User: The target is a YozE family protein from Streptomyces.

Target sequence: MSEWLAAFAGESSAIGDLARDAAADPGWPQGPHELGVFREHVEDQGAVEAALEGLEQAWEQYEVWS

Starting nanobody, numbered sequentially along its chain: QVQLVESGGGLVQAGGSLRLSCAASERIDDFPMTGWFRQAPGKEREFVAAIKRSGGSTDYADSVKGRFTISRDNNKNTISLQMNSLKPEDTAVYYCAALSFEEVGGRGGPRDHWGQGTQVTVSS

Structure prediction before any mutation:
Amino acid sequence: MSEWLAAFAGESSAIGDLARDAAADPGWPQGPHELGVFREHVEDQGAVEAALEGLEQAWEQYEVWS
Amino acid sequence: QVQLVESGGGLVQAGGSLRLSCAASERIDDFPMTGWFRQAPGKEREFVAAIKRSGGSTDYADSVKGRFTISRDNNKNTISLQMNSLKPEDTAVYYCAALSFEEVGGRGGPRDHWGQGTQVTVSS
Repeated sequence: MSEWLAAFAGESSAIGDLARDAAADPGWPQGPHELGVFREHVEDQGAVEAALEGLEQAWEQYEVWS
Repeated sequence: QVQLVESGGGLVQAGGSLRLSCAASERIDDFPMTGWFRQAPGKEREFVAAIKRSGGSTDYADSVKGRFTISRDNNKNTISLQMNSLKPEDTAVYYCAALSFEEVGGRGGPRDHWGQGTQVTVSS
């Protein structure tokens, strides 16, 4: 599971739900490390807009904090 | 309101060491990420080091890897930055920072919290 997303697994919001879903997802992408890879996967799972927004916000913070 | 207070800055000779500390008004383990940024005069603030709540994993800017070590003490509610082998280019104001997310509704998004900064000056 992606370390950039795992940090949020304790949150009670959409980003936390996404992090927990990713941890339980055997099909979660292992690379390449690009937002589009993870976004496409989440979209293919039928994610709602709030989940996609949470993904993008987490990615932006990962980029700032790394 | 979250408050972060840095200490430990000062003047040090090149090759020397300093240890920065950051005290938080709320529990450190309530933040997904905590860490340090720095800003030299006339430059943009840059990432230095972070420690994540989940698993305690750490990340460092390439320019400080091997010289700086971030650590967290949840009992004292502090994070620390041990800076070794300091260079003049490490001269900057160092800021303690913490990331939080809006909990209710899931739409608040990320919020960064910053300390006031502590000056580190490395002389040659």

Model: Every structure and binding outcome here comes from computation, not experiment.

User: The first round gives the binder isoleucine in place of Pro32, arginine in place of Gly109 and leucine in place of Pro110. What happens?

Model: This is predicted to strengthen binding, and all three mutations carry forward. Leu110 adds packing against target Phe8 and Ile15 and a backbone hydrogen bond to Gln57. Covering that hydrophobic patch may help, though no mutation is tested alone.

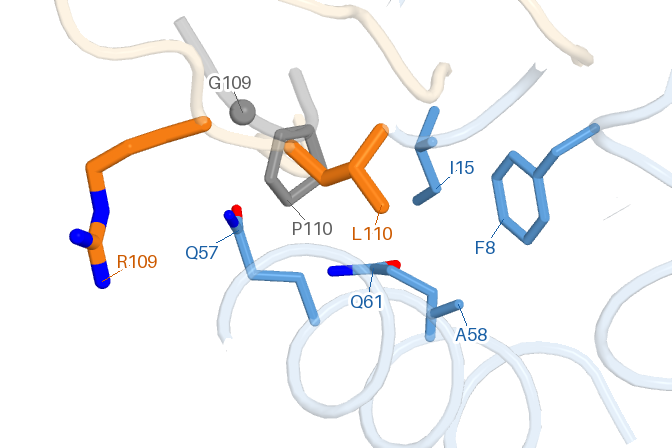
Leucine in place of Pro110 and arginine in place of Gly109 (old gray, new orange), near target Phe8, Ile15 and Gln57 (blue). Here and below, any dashes link polar atoms that lie close in one sampled model; the text follows the consensus of the predictions, so the two can differ.

User: And valine in place of Ala98, with isoleucine in place of Leu110?

Model: The pair is predicted to be harmful relative to the best design so far. No reliable bound arrangement emerges, so contacts cannot explain why.

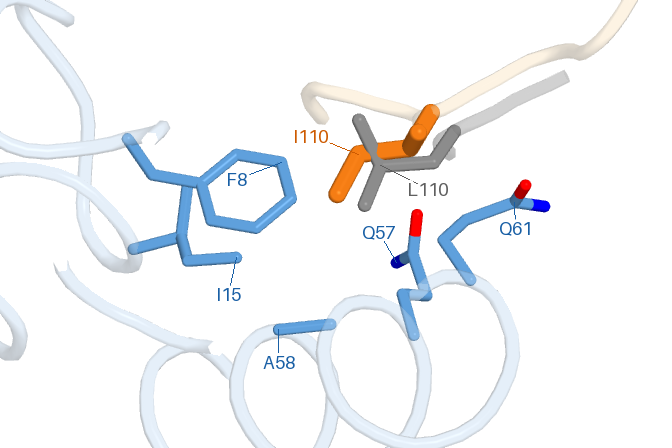
Isoleucine in place of Leu110, near target Phe8 and Gln57.

User: What about tyrosine in place of Phe101 and asparagine in place of Asp112?

Model: They are predicted to be beneficial, and both stay. Tyr101 reaches target Ala14 as well as Ser13, perhaps improving the fit. Asn112 keeps the hydrogen bond to target Gln61 but drops the one to Trp65.

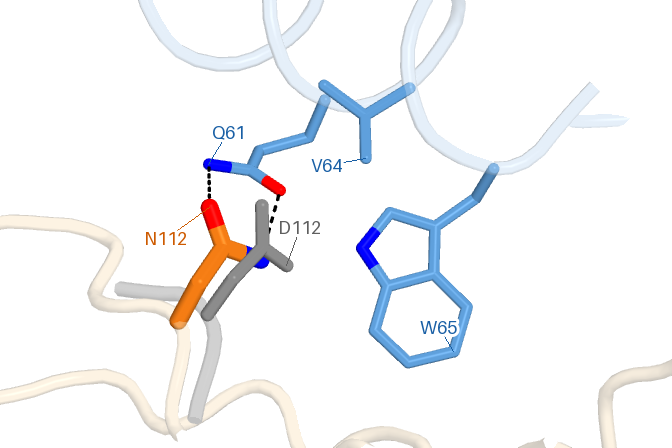
Asparagine in place of Asp112, near target Gln61 and Trp65.

User: Serine in place of Leu99 and asparagine in place of Leu110?

Model: This round is predicted to be neutral, so the leucines remain. Ser99 still rests against target Trp65 and now hydrogen-bonds to Gln61, while Asn110 loses target Gln57. New contacts elsewhere with target Trp4 may compensate.

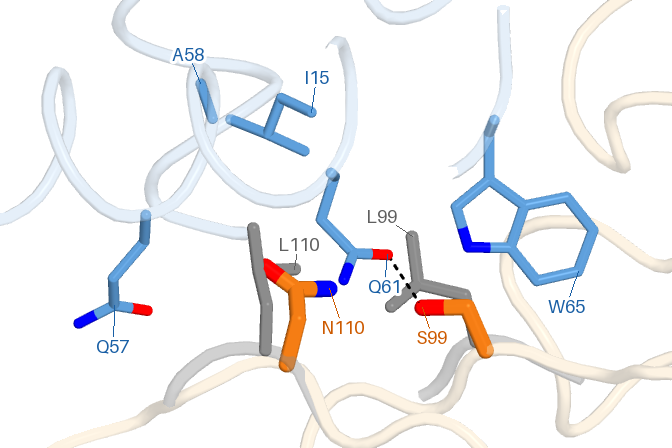
Serine in place of Leu99 and asparagine in place of Leu110, near target Gln61 and Trp65.

User: How about proline in place of Gly35, leucine in place of Lys52 and aspartate in place of Tyr101?

Model: Together they are predicted to weaken binding. Pro35 meets target Trp65, but Leu52 loses target Phe8, and Asp101 trades packing for a hydrogen bond to target Ser13. The binder's framework residues Phe37 and Phe47 also lose contacts, which may contribute.

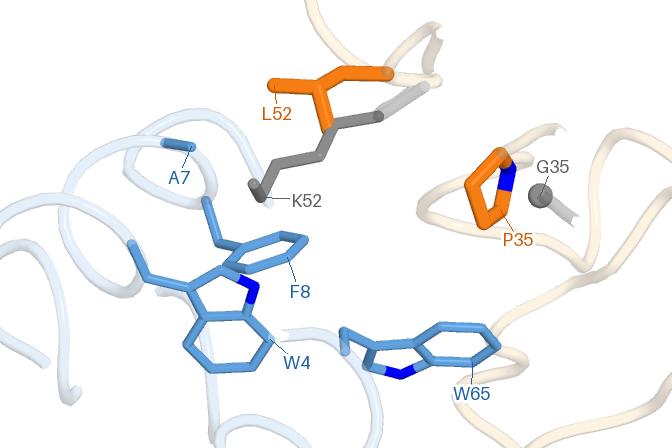
Leucine in place of Lys52 and proline in place of Gly35, near target Phe8 and Trp65.

User: Methionine in place of Thr34 and tyrosine in place of Lys52?

Model: These are predicted to be helpful and join the best design so far. Position 34 still only grazes target Trp65. Tyr52 lies against target Ala7 and Phe8 as lysine did, and a ring may suit that nonpolar surface better, though its effect is not isolated.

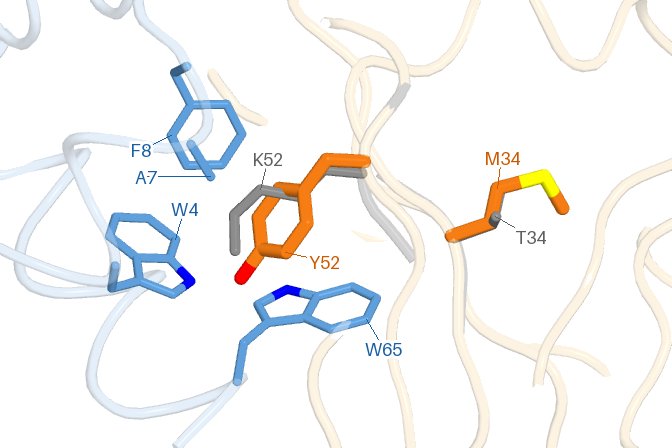
Tyrosine in place of Lys52 and methionine in place of Thr34, near target Phe8 and Trp65.

User: What follows from tyrosine in place of Met33 and glutamine in place of Ser54?

Model: The combination is predicted to be strongly deleterious, with no dependable placement on the target. Met33 had contacted target Phe8 and Trp65, and Ser54 target Gly10 and Glu11. Either larger replacement may lack room.

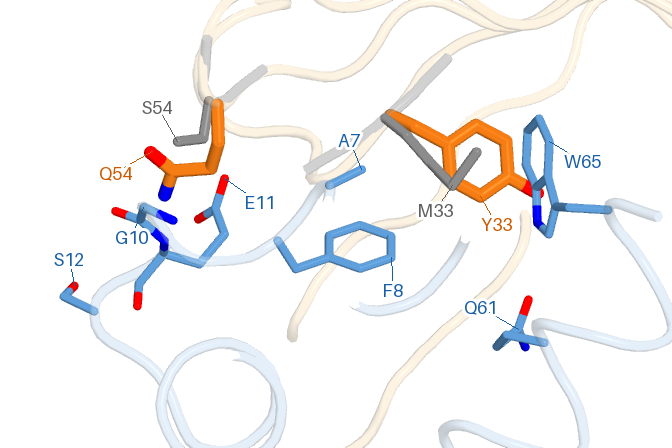
Tyrosine in place of Met33 and glutamine in place of Ser54, overlaid on the earlier pose near target Phe8 and Glu11.

User: And leucine in place of Ala98 alone?

Model: It is predicted to be harmless but brings no gain, so alanine stays. Both side chains merely brush target Trp65, suggesting that extra bulk here buys little.

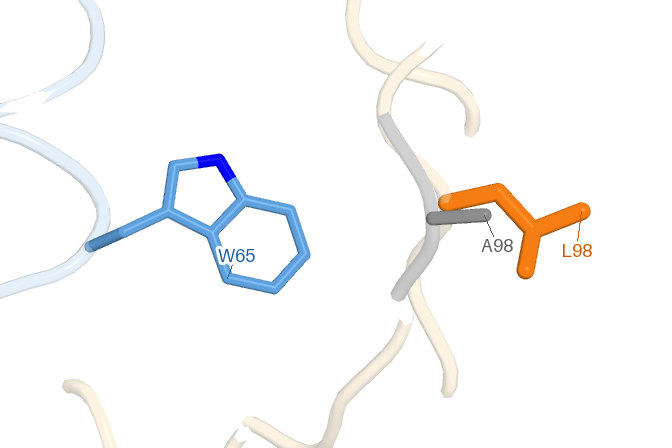
Leucine in place of Ala98, near target Trp65.

User: Asparagine in place of Ile32, with tyrosine in place of Asn112?

Model: This is predicted to weaken binding greatly. Asn32 makes hydrogen bonds to target Ala7 and Glu11 but loses Ile15, while Tyr112 retains target Gln61. The binder shifts, separating its Tyr52 from target Phe8 and its Ser54 from target Gly10 and Glu11. The new bonds apparently cannot repay the lost packing.

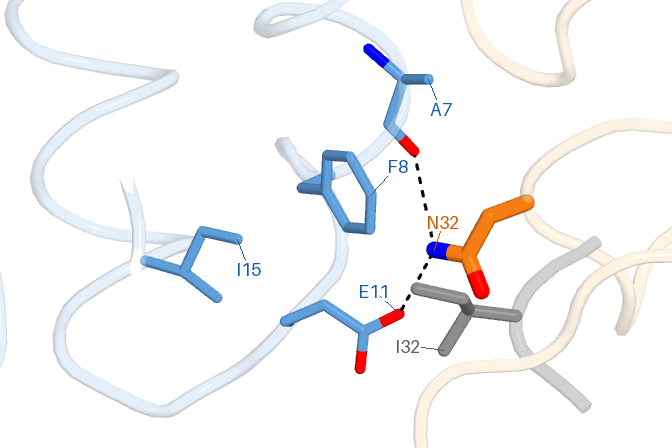
Asparagine in place of Ile32, near target Ala7, Phe8 and Glu11.

User: What about tryptophan in place of Ile32 and tyrosine in place of Arg53?

Model: They are predicted to be deleterious. Trp32 adds contact with target Ser13, but Tyr53 gives up the salt bridge to target Glu11 and finds no stable partner. Losing that charge pair is a plausible cause.

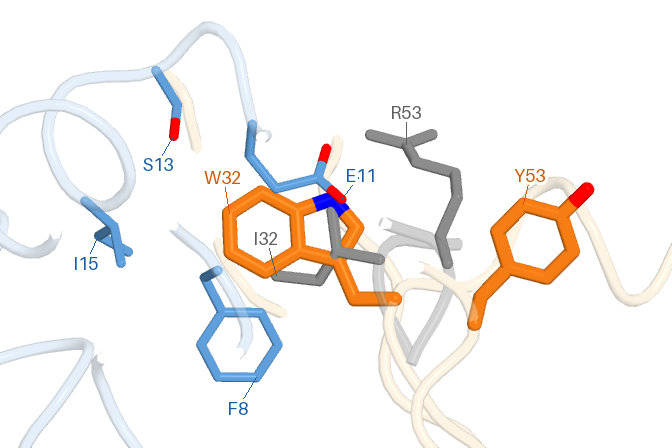
Tryptophan in place of Ile32 and tyrosine in place of Arg53, near target Glu11 and Ser13.

User: Isoleucine in place of both Met34 and Leu99?

Model: That is predicted to be harmful. Both positions keep their contacts, leaving the cause unclear, although some packing elsewhere against target Ala14 and Ile15 disappears.

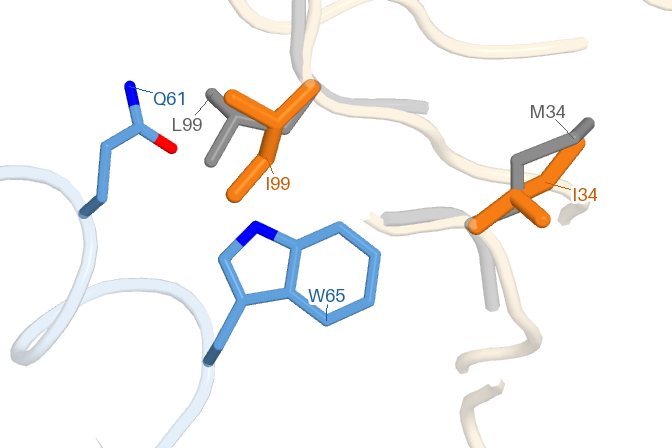
Isoleucine in place of Met34 and Leu99, near target Gln61 and Trp65.

User: How do valine in place of Ile32, aspartate in place of Leu99 and histidine in place of Tyr101 fare?

Model: They are predicted to weaken binding. Val32 no longer reaches target Ile15. Asp99 and His101 gain hydrogen bonds to target Trp65 and Ser13 respectively, but shed packing on Gln61 and Ala14. Burying aspartate's charge may also be costly.

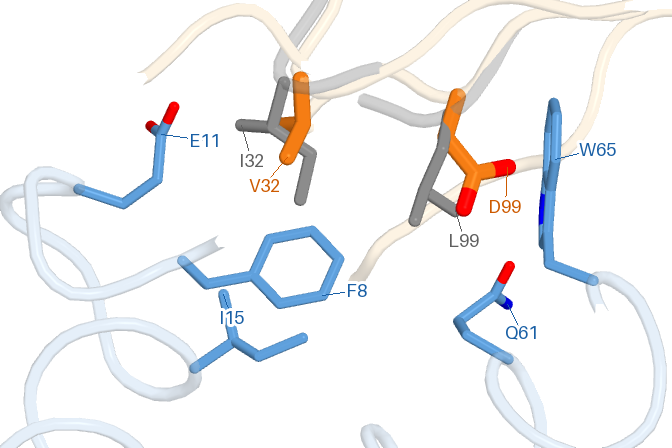
Valine in place of Ile32 and aspartate in place of Leu99, near target Ile15 and Trp65.

User: Glutamine in place of Gly108?

Model: This single mutation is predicted to strengthen binding and is kept. Gln108 loses glycine's backbone hydrogen bond to target Gln57, so the benefit looks indirect: binder Tyr101 leaves target Ala14 to pack against Ile15 and hydrogen-bond to its backbone.

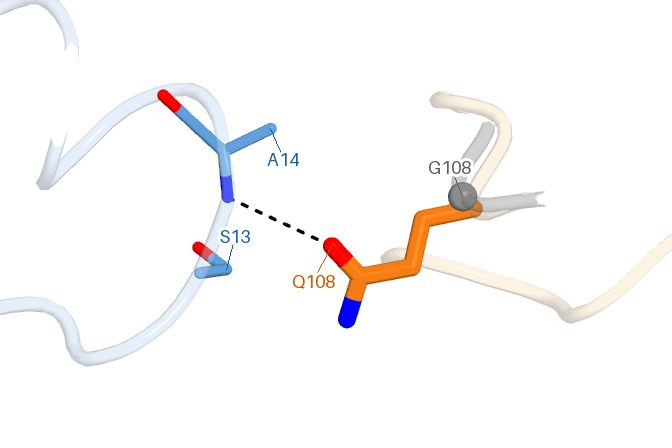
Glutamine in place of Gly108, near target Ser13 and Ala14.

User: And glutamine in place of Leu110, with leucine in place of Asn112?

Model: The pair is predicted to be deleterious. Gln110 adds a hydrogen bond to target Glu60, while Leu112 exchanges its bond to target Gln61 for packing on Val64 and Trp65. Binder Tyr101 also loses its bond to target Ile15, and these losses may outweigh the gains.

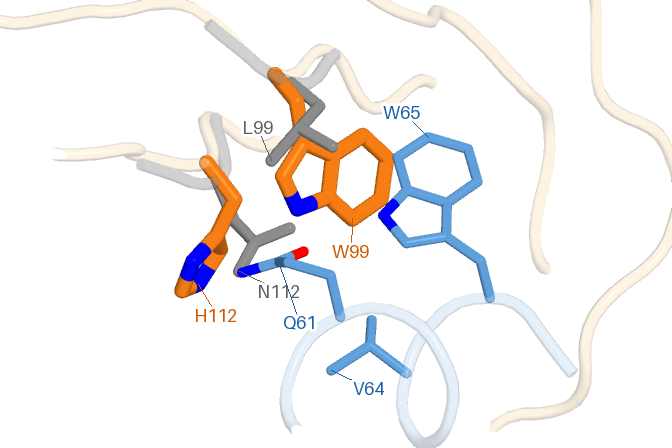
Tryptophan in place of Leu99 and histidine in place of Asn112, overlaid on the earlier pose near target Gln61 and Trp65.

User: The round just before that pair has tryptophan in place of Leu99 and histidine in place of Asn112. How does it compare?

Model: It is predicted to be very harmful against the same best design so far, and yields no trustworthy complex. Leu99 had packed against target Gln61 and Trp65, with Asn112 bonded to target Gln61, so larger rings may crowd that helix. The Gln110 and Leu112 variant keeps a modelled fit, but neither pair carries forward.

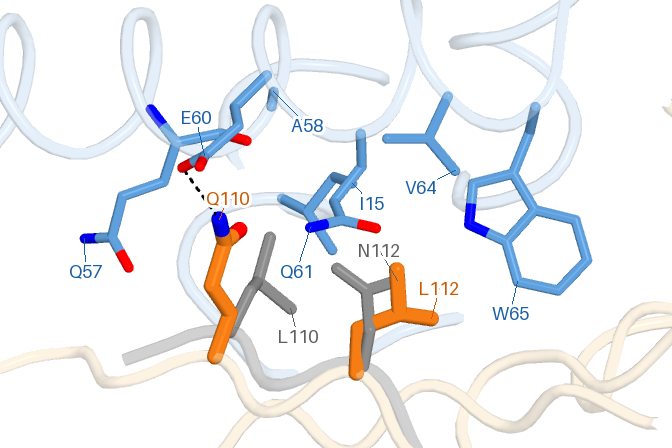
Glutamine in place of Leu110 and leucine in place of Asn112, near target Glu60, Gln61 and Val64.

User: Tryptophan in place of Tyr52 and isoleucine in place of Leu110?

Model: This is predicted to weaken binding. Trp52 packs against target Trp4 instead of hydrogen-bonding to it, while Ile110 keeps leucine's contacts. Either the lost bond or isoleucine's different branching could be responsible.

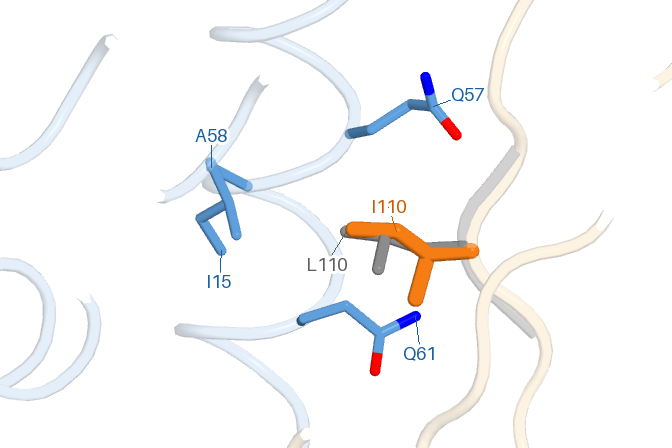
Isoleucine in place of Leu110, near target Gln57 and Gln61.

User: What about tyrosine in place of Leu99 and serine in place of Asn112?

Model: They are predicted to be strongly deleterious, and the binder finds no convincing position. As with tryptophan, a ring at 99 may not fit beside target Gln61 and Trp65, although both rounds also replace binder Asn112.

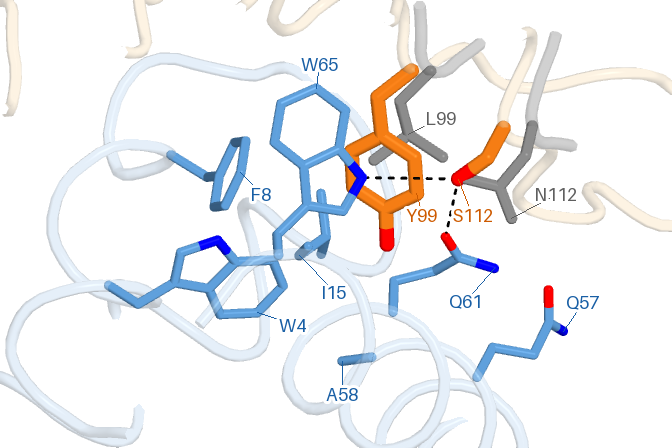
Tyrosine in place of Leu99 and serine in place of Asn112, overlaid on the earlier pose near target Gln61 and Trp65.

User: Methionine in place of Ala50, valine in place of Arg53 and lysine in place of Gln108?

Model: This round is predicted to weaken binding greatly. Met50 adds target Trp4 and Lys108 remains peripheral, but Val53 forfeits the salt bridge to target Glu11. Binder Met33 and Tyr52 also leave target Phe8, so several losses probably combine.

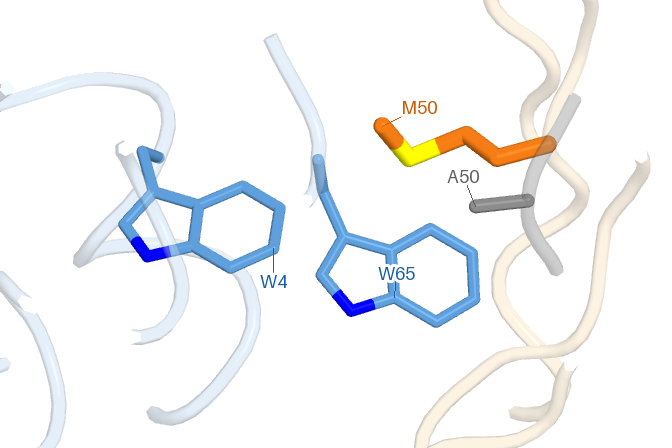
Methionine in place of Ala50, near target Trp4 and Trp65.

User: Which design is best overall, and what does this target want?

Model: The best design is: QVQLVESGGGLVQAGGSLRLSCAASERIDDFIMMGWFRQAPGKEREFVAAIYRSGGSTDYADSVKGRFTISRDNNKNTISLQMNSLKPEDTAVYYCAALSYEEVGGRQRLRNHWGQGTQVTVSS

It carries Ile32, Met34, Tyr52, Tyr101, Gln108, Arg109, Leu110 and Asn112. It is predicted to bind far better than the start, with moderate confidence in the modelled interface.

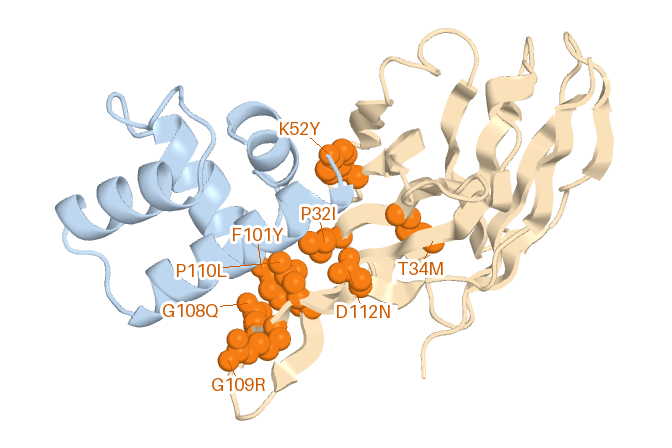
The final complex, target pale blue and binder pale orange, with side chains that differ from the start as orange spheres.

The predictions favor nonpolar cover for two target aromatics: Phe8 by binder Ile32, Met33 and Tyr52, and Trp65 by binder Met33, Phe37, Phe47 and Leu99. Around these, they favor arginines at binder 53 and 107 facing target Glu11 and Glu53, tyrosine at 101 against target Ile15, leucine at 110 along target Gln57, and asparagine at 112 bonded to target Gln61.

They disfavor large rings at binder 33 or 99, removing Arg53, and generally sacrificing packing for extra hydrogen bonds, though these cautions all rest on combined mutations.